The target was a putative Se/S carrier protein-like domain-containing protein from Oscillospiraceae, possibly a single domain of it, with the sequence: MGKSYLIIAKNTGQMMLVDKIMRDNGIKTEIVPAPPRPGMACTKAVKISDSGLSLGKQLLSEKKVEVNSIVADEALVLGAFINSKLN

Its site, a largely hydrophobic C-terminal helix with an adjoining strand and loop, was occupied by a 72-residue minibinder of starting sequence: GPPPTVPYITKSARRDPDDPDRWYVRVENDRETLNIRIDFRDDGTILVEDDDGQRYRVTADGDVLFLTEIPN

Co-folded model of the target and the binder:
Amino acid sequence: MGKSYLIIAKNTGQMMLVDKIMRDNGIKTEIVPAPPRPGMACTKAVKISDSGLSLGKQLLSEKKVEVNSIVADEALVLGAFINSKLN
Amino acid sequence: GPPPTVPYITKSARRDPDDPDRWYVRVENDRETLNIRIDFRDDGTILVEDDDGQRYRVTADGDVLFLTEIPN
Repeated sequence: MGKSYLIIAKNTGQMMLVDKIMRDNGIKTEIVPAPPRPGMACTKAVKISDSGLSLGKQLLSEKKVEVNSIVADEALVLGAFINSKLN
Repeated sequence: GPPPTVPYITKSARRDPDDPDRWYVRVENDRETLNIRIDFRDDGTILVEDDDGQRYRVTADGDVLFLTEIPN
């Protein structure tokens, strides 16, 4: 089951803005390593729980903050598992 | 020539509740969306098959899966 999501910002400044928006509105965050993206300057992502996802998306939309992507943690778990099993 | 390796972003992934080695995954890129089943075998192989029966070799980098069609 999907328990958390990573918000991947376009740059470090946007990542810090996303983090502040979430925290100011009662959504707990954790700053974690970002998955690699071509052309991305930010190595960190904002992790929020599933319970904060809907409000988090609404807040970003209202403030016109267009992030790179929002990724379910399960997708990253899968990728790590694939790499651990490759010959 | 050999089949190309094509990148996809993982959009959803869930494990089979009864088989921890089986995943149901939806991936997409700018051209297509695939639903794939990924089986991690005890012998270390990874079986990847889409809804049409096409099989793939897979590698991963974060949430990006690189799929290469396995020729018949």

Binder W23, V25, I38, F40, I46 and V58 to A60 covered the target helix around L78, F81, I82 and L86, while binder D63 formed a salt bridge with target R37. All structures, and all verdicts on whether a substitution helped or harmed binding, were computed rather than measured. Each mutant was built on the current lead and compared with it.

R14→Y + P17→V outperformed the starting design in silico and became the current lead. Neither original residue had held a steady contact. In a shifted pose, Y14 lay against target L6, P35, V71, A72 and D73, a mostly nonpolar patch suited to an aromatic ring. V17 met target Y5, I70 and V71 and formed a main-chain hydrogen bond with I70; unlike proline, valine has an amide hydrogen to donate. Binder A13 also gained main-chain bonds to target E74 and A75, suggesting strand-like pairing, although the contributions of the two substitutions could not be separated.

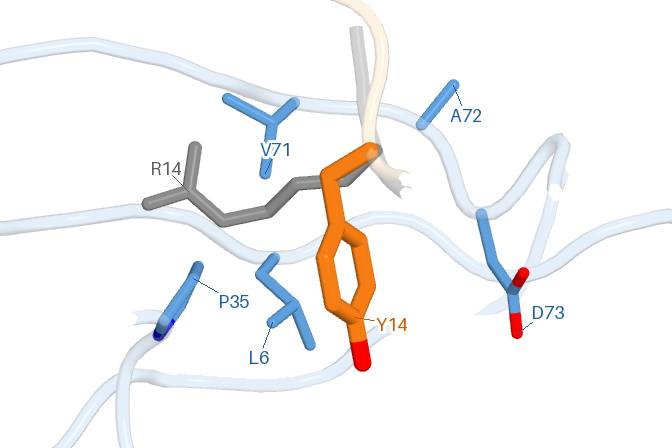
R14→Y beside target L6, P35 and V71 to D73, with the old side chain gray (overlaid on the new pose), the new one orange and target residues blue. These views use one predicted model apiece and draw its polar contacts as dashes; the description keeps to bonds found in a majority of the models.

R37→H + V58→I scored above the current lead and was carried forward. Binder position 37 made no lasting contact in either form. I58 rested on target I82 as valine had, and its extra carbon may have improved the hydrophobic fit. The gain came despite lost contacts from binder D18 and L65 to target K57 and I82, respectively.

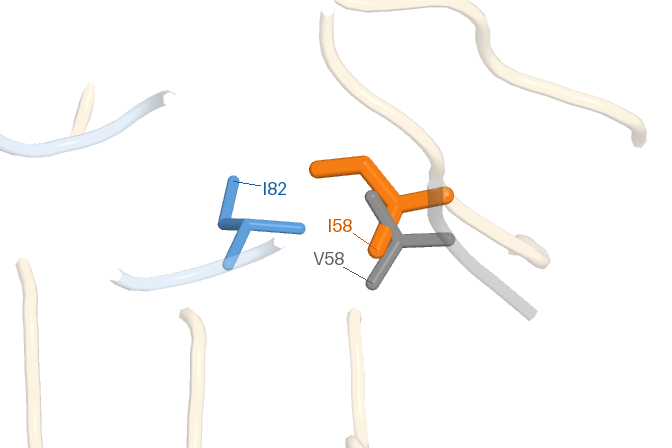
V58→I beside target I82.

Predicted affinity was far lower for Y14→D + R15→L. Aspartate exchanged the ring's packing for a salt bridge with target K3. Leucine retained neither the arginine's salt bridge to target E74, its contact with F81 nor its main-chain bond to A72. The binder shifted and its A13 lost its backbone bonds, as though the first strand had come unpaired.

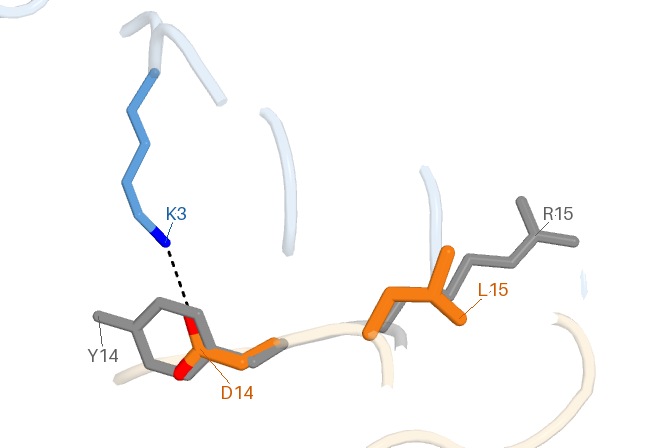
Y14→D + R15→L with target K3, the old binder overlaid on the new pose.

Y14→D + F40→T was greatly inferior by the score. D14 again reached target K3, but sat near the like charge of E74. Binder F40 had covered target F81, I82 and K85, whereas the small, polar threonine only grazed F81 and K85. Two aromatic contacts were thus removed together.

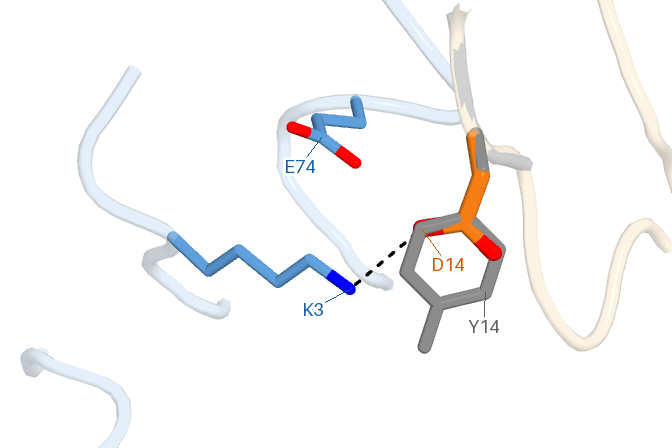
Y14→D with target K3 and E74, the old binder overlaid on the new pose.

F40→M + A60→G scored far below the current lead. Methionine kept target F81 and K85 but missed I82. Glycine preserved the backbone hydrogen bond to target N83 but lacked the methyl group that had touched G79 and I82. Poorer burial of target I82 was therefore a plausible cause.

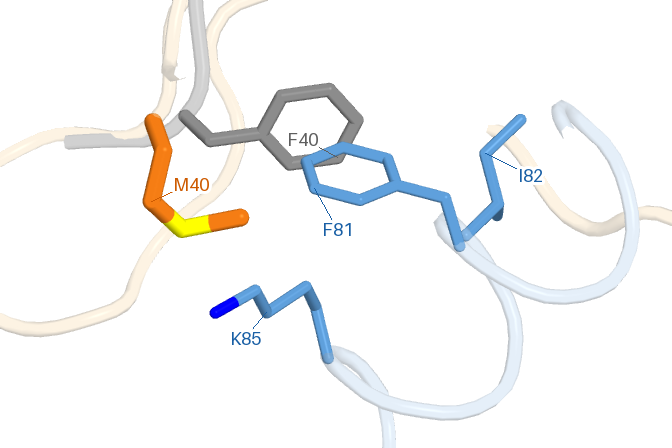
F40→M beside target F81, I82 and K85.

P7→E + Y14→R underperformed severely in silico, and the complex could not be modelled reliably. Binder P7 had made no steady contact, so the likelier cause was the flexible, charged arginine replacing a ring seated against target L6, P35 and V71.

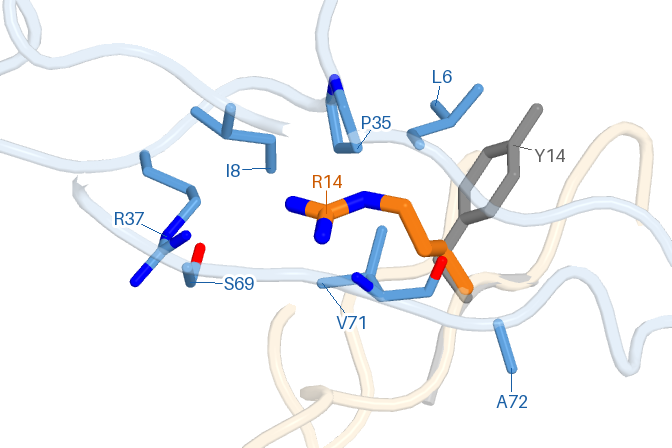
Y14→R overlaid on the earlier pose, near target L6, I8, P35, R37 and V71.

For Y14→W + V25→Y, predicted affinity was much lower and the pose uncertain. Both substitutions enlarged side chains already touching the target, Y14 at the patch around L6 and V25 at L78. Crowding at either place may have been responsible.

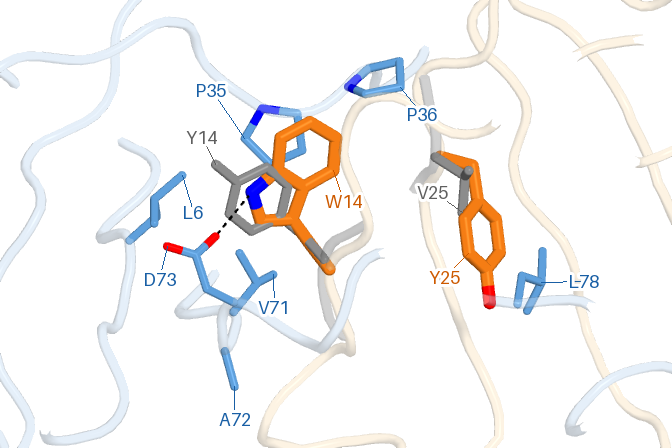
Y14→W + V25→Y with target L6, P35, V71 and L78.

The reversion Y14→R + V17→P scored far below the current lead. Both positions disengaged, the pose moved, and the main-chain bonds to target I70, E74 and A75 disappeared. Starting contacts such as binder T10 on target A75 returned without compensating, which supported the importance of Y14 and V17 as a pair.

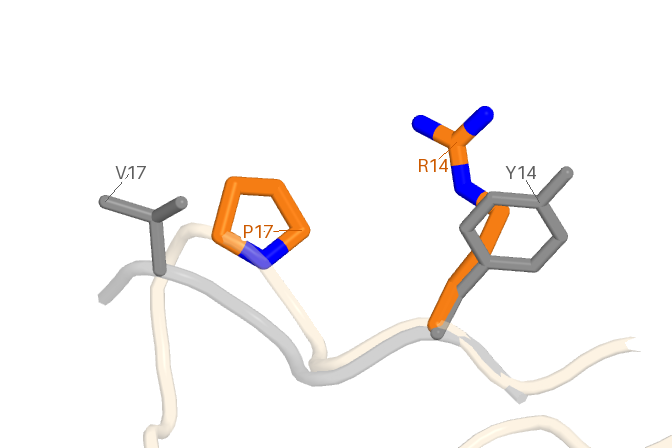
Y14→R + V17→P, the old binder overlaid on the new pose, with no target residue near enough to draw.

W23→L + Y24→L proved far inferior by the score and gave no dependable pose. Binder W23 had spanned target E74, L78 and F81, while binder Y24 had lain against target V71 and hydrogen-bonded to R37. Leucine remained hydrophobic but offered neither a broad ring nor a hydroxyl, which may explain the loss.

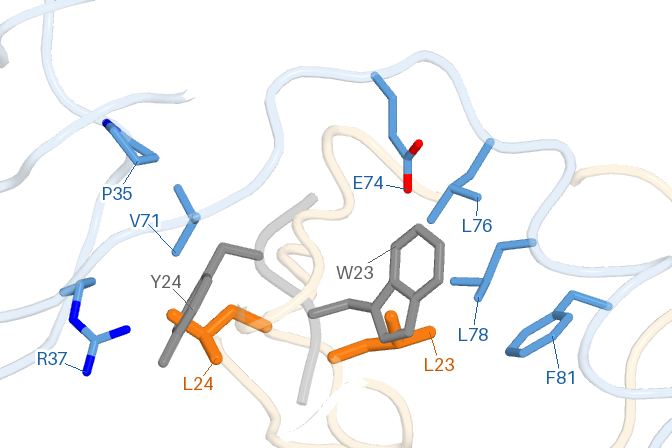
W23→L + Y24→L with target R37, V71, E74, L78 and F81.

Y14→E + A60→V underperformed by a wide margin in silico. Like aspartate, glutamate left the nonpolar patch for a salt bridge with target K3, and binder A13 lost its backbone bonds as the pose shifted. V60 still touched target G79, I82 and N83, but the hydrogen bond to N83 was gone, perhaps because the branched side chain held the backbone away.

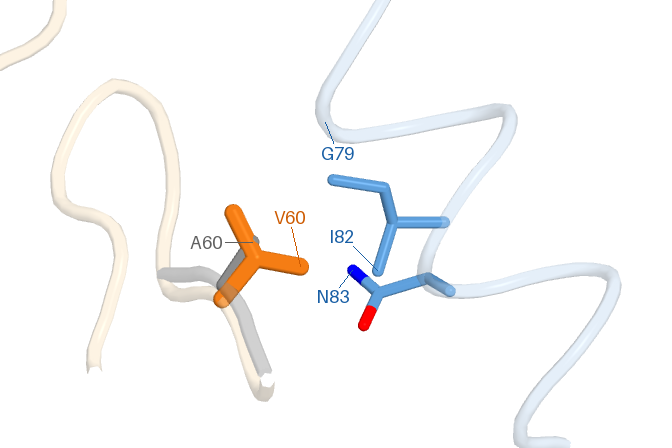
A60→V with target G79, I82 and N83, the old binder overlaid on the new pose.

With T10→Y + R15→Q, predicted affinity was far lower, and the binder could not be placed with confidence. T10 had only brushed target L78, whereas R15 had paired with target E74. Neutral glutamine could not supply that salt bridge, although the bulk of tyrosine may also have interfered.

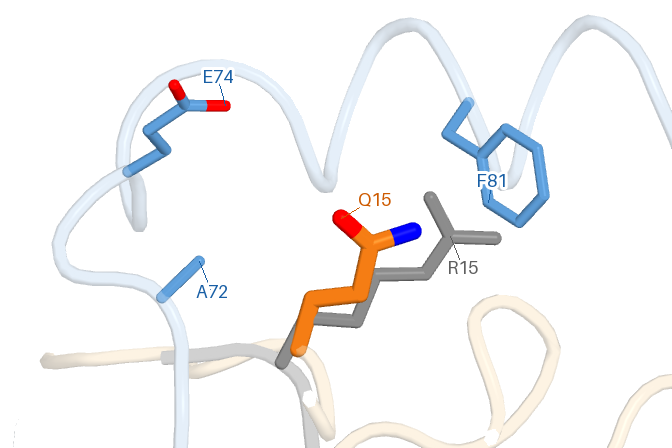
R15→Q beside target A72, E74 and F81.

R15→Y + D16→Y scored far below the current lead. Y15 kept the main-chain bond to target A72 and added a hydrogen bond to K3, but lost the E74 salt bridge and the F81 contact. Y16, replacing a marginal contact, met target S69 and V71 and hydrogen-bonded to R37, while binder Y24 lost its own bond to that arginine. The new contacts apparently did not repay those they displaced.

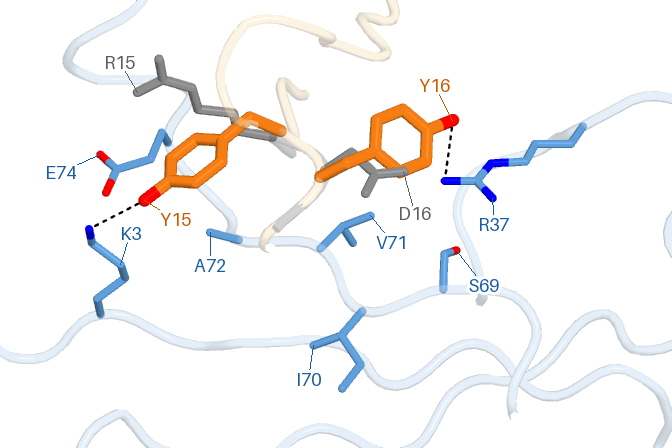
R15→Y + D16→Y with target K3, R37, S69, V71, A72 and E74.

By the score, W23→N + G62→Y was greatly inferior, and its pose was unresolved. A small, polar asparagine was unlikely to cover target L78 and F81 as tryptophan had. Tyrosine may also have strained the binder loop where glycine had skimmed target G79.

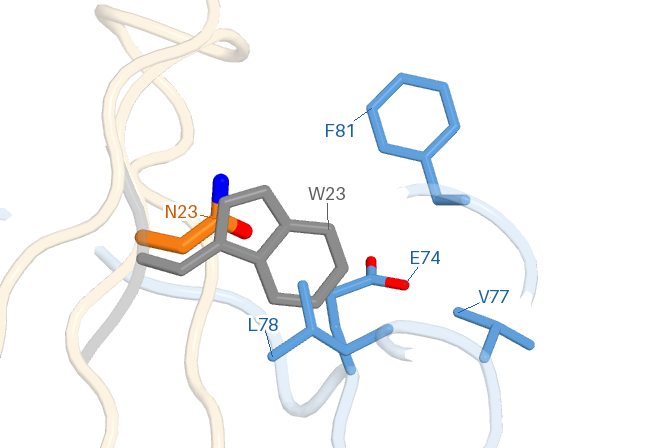
W23→N beside target E74, V77, L78 and F81.

Y14→M + N35→F underperformed heavily in silico, leaving no trustworthy model of the complex. Methionine's hydrophobicity may not have substituted for the flat ring of Y14, or phenylalanine may have been too large where binder N35 had met target P36.

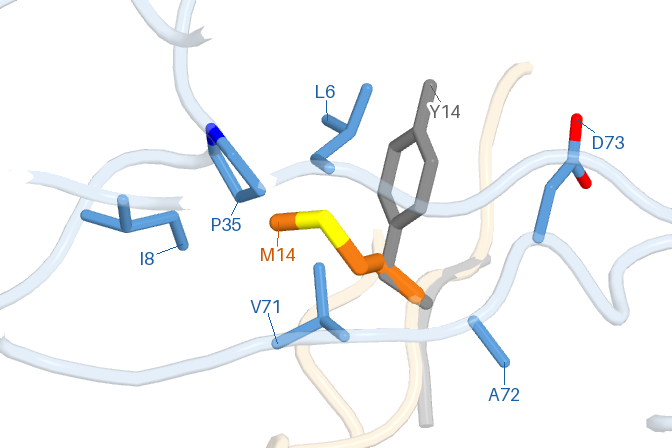
Y14→M overlaid on the earlier pose, near target L6, I8, P35 and V71 to D73.

T10→Y + R15→F had much lower predicted affinity and no reliable pose. Phenylalanine removed the positive charge facing target E74, as had the other replacements of binder R15, but its effect was confounded with that of tyrosine near target L78.

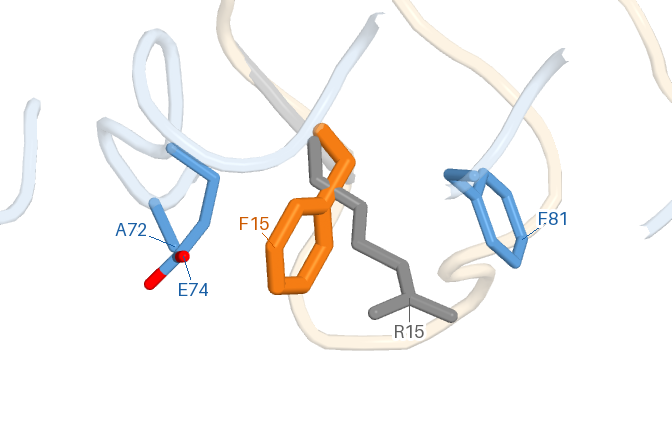
R15→F beside target A72, E74 and F81.

A13→W + A60→N scored far below the current lead, with its placement in doubt. Both alanines had lain close enough for their backbones to bond to the target, A13 to E74 and A75, and A60 to N83. Such close approaches probably left little room for larger side chains.

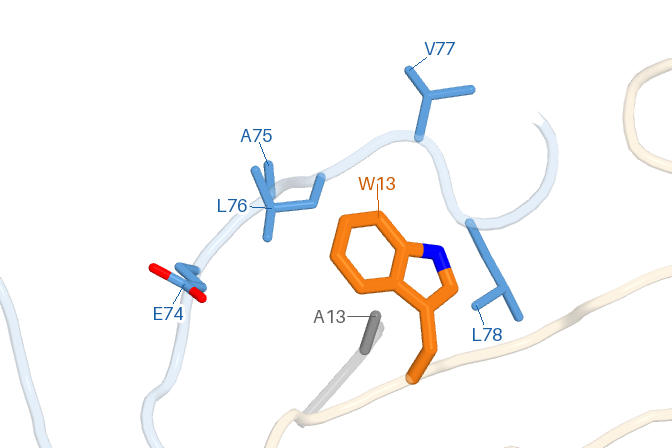
A13→W beside target E74 to L78.

A13→F + F40→M was far inferior by the score and yielded no convincing pose. Phenylalanine may have crowded target A75 and L78, where alanine had fitted, and M40 had already failed to reach target I82 in an earlier mutant.

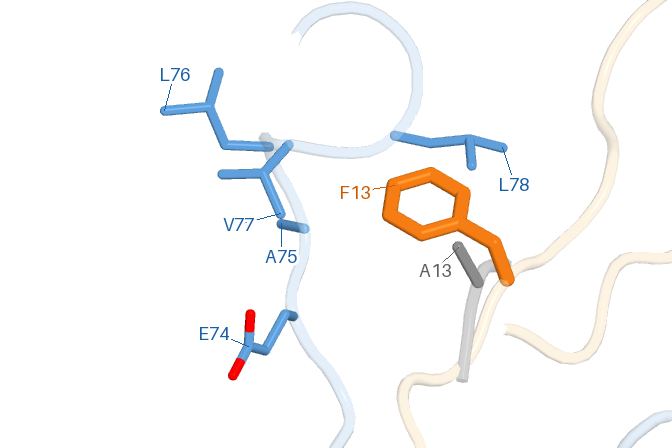
A13→F beside target E74 to L78.

T10→I + I36→V outperformed the current lead in silico and replaced it. Isoleucine, β-branched like threonine but wholly nonpolar, turned a glancing contact with target L78 into steady packing. This was the more evident explanation, since binder position 36 had no consistent target contact before or after, although an effect within the binder's fold remained possible.

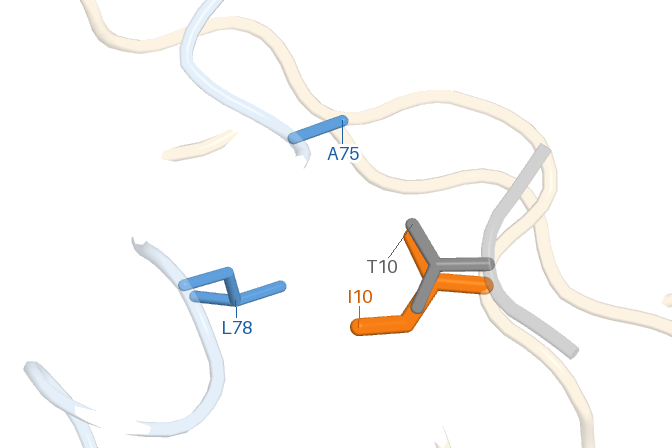
T10→I beside target A75 and L78.

Predicted affinity was lower for D16→T + N35→I. Binder position 16 still only grazed target S69, I70 and V71, and position 35 still lay against target P36, so the contacts did not explain the decline.

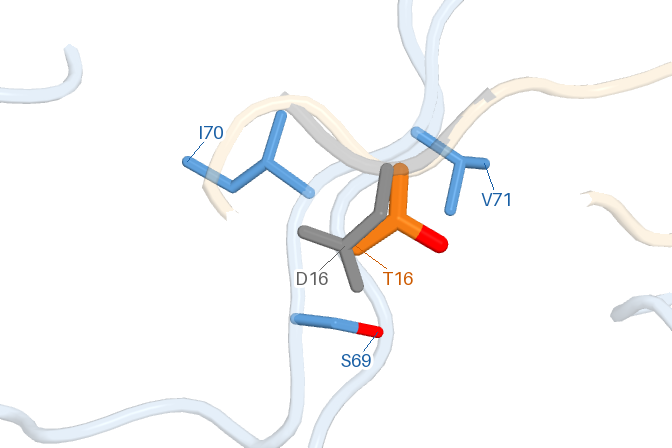
D16→T beside target S69, I70 and V71.

The best design carried T10→I + R14→Y + P17→V + I36→V + R37→H + V58→I, scored far above the starting design and had a confidently predicted interface. Its sequence was: GPPPTVPYIIKSAYRDVDDPDRWYVRVENDRETLNVHIDFRDDGTILVEDDDGQRYRITADGDVLFLTEIPN

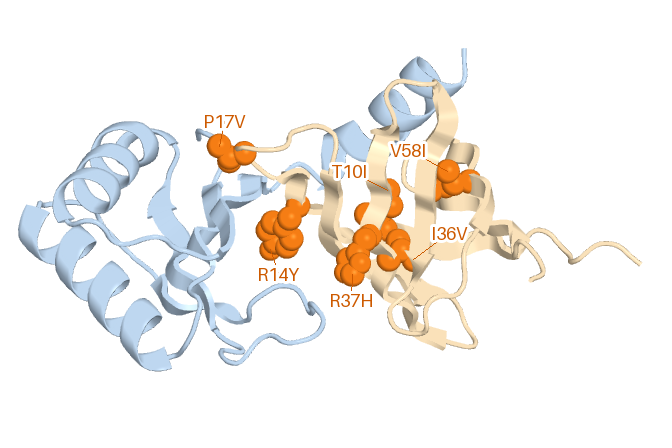
The final complex, with the target pale blue, the binder pale orange and side chains differing from the start as orange spheres.

Overall, the predictions favored a binder that paired its backbone with target I70, A72, E74 and A75 while covering the neighboring helix. Along the paired segment they preferred a small alanine at binder position 13, tyrosine at 14 for the patch around target L6, P35 and V71, arginine at 15 opposite target E74, and valine at 17. On the helix they favored nonpolar cover, with binder I10, W23 and V25 at target L78, and binder F40, I58 and a compact A60 at target I82; beside it, binder Y24 supplied a hydrogen bond to target R37. Because substitutions came in pairs, each individual preference was an inference. The predictions disfavored mutants that put a charge or any other tested residue in place of binder Y14, removed the charge at 15, restored proline at 17, enlarged 13 or 25, replaced alanine at 60, or gave up the aromatic rings at 23, 24 and 40.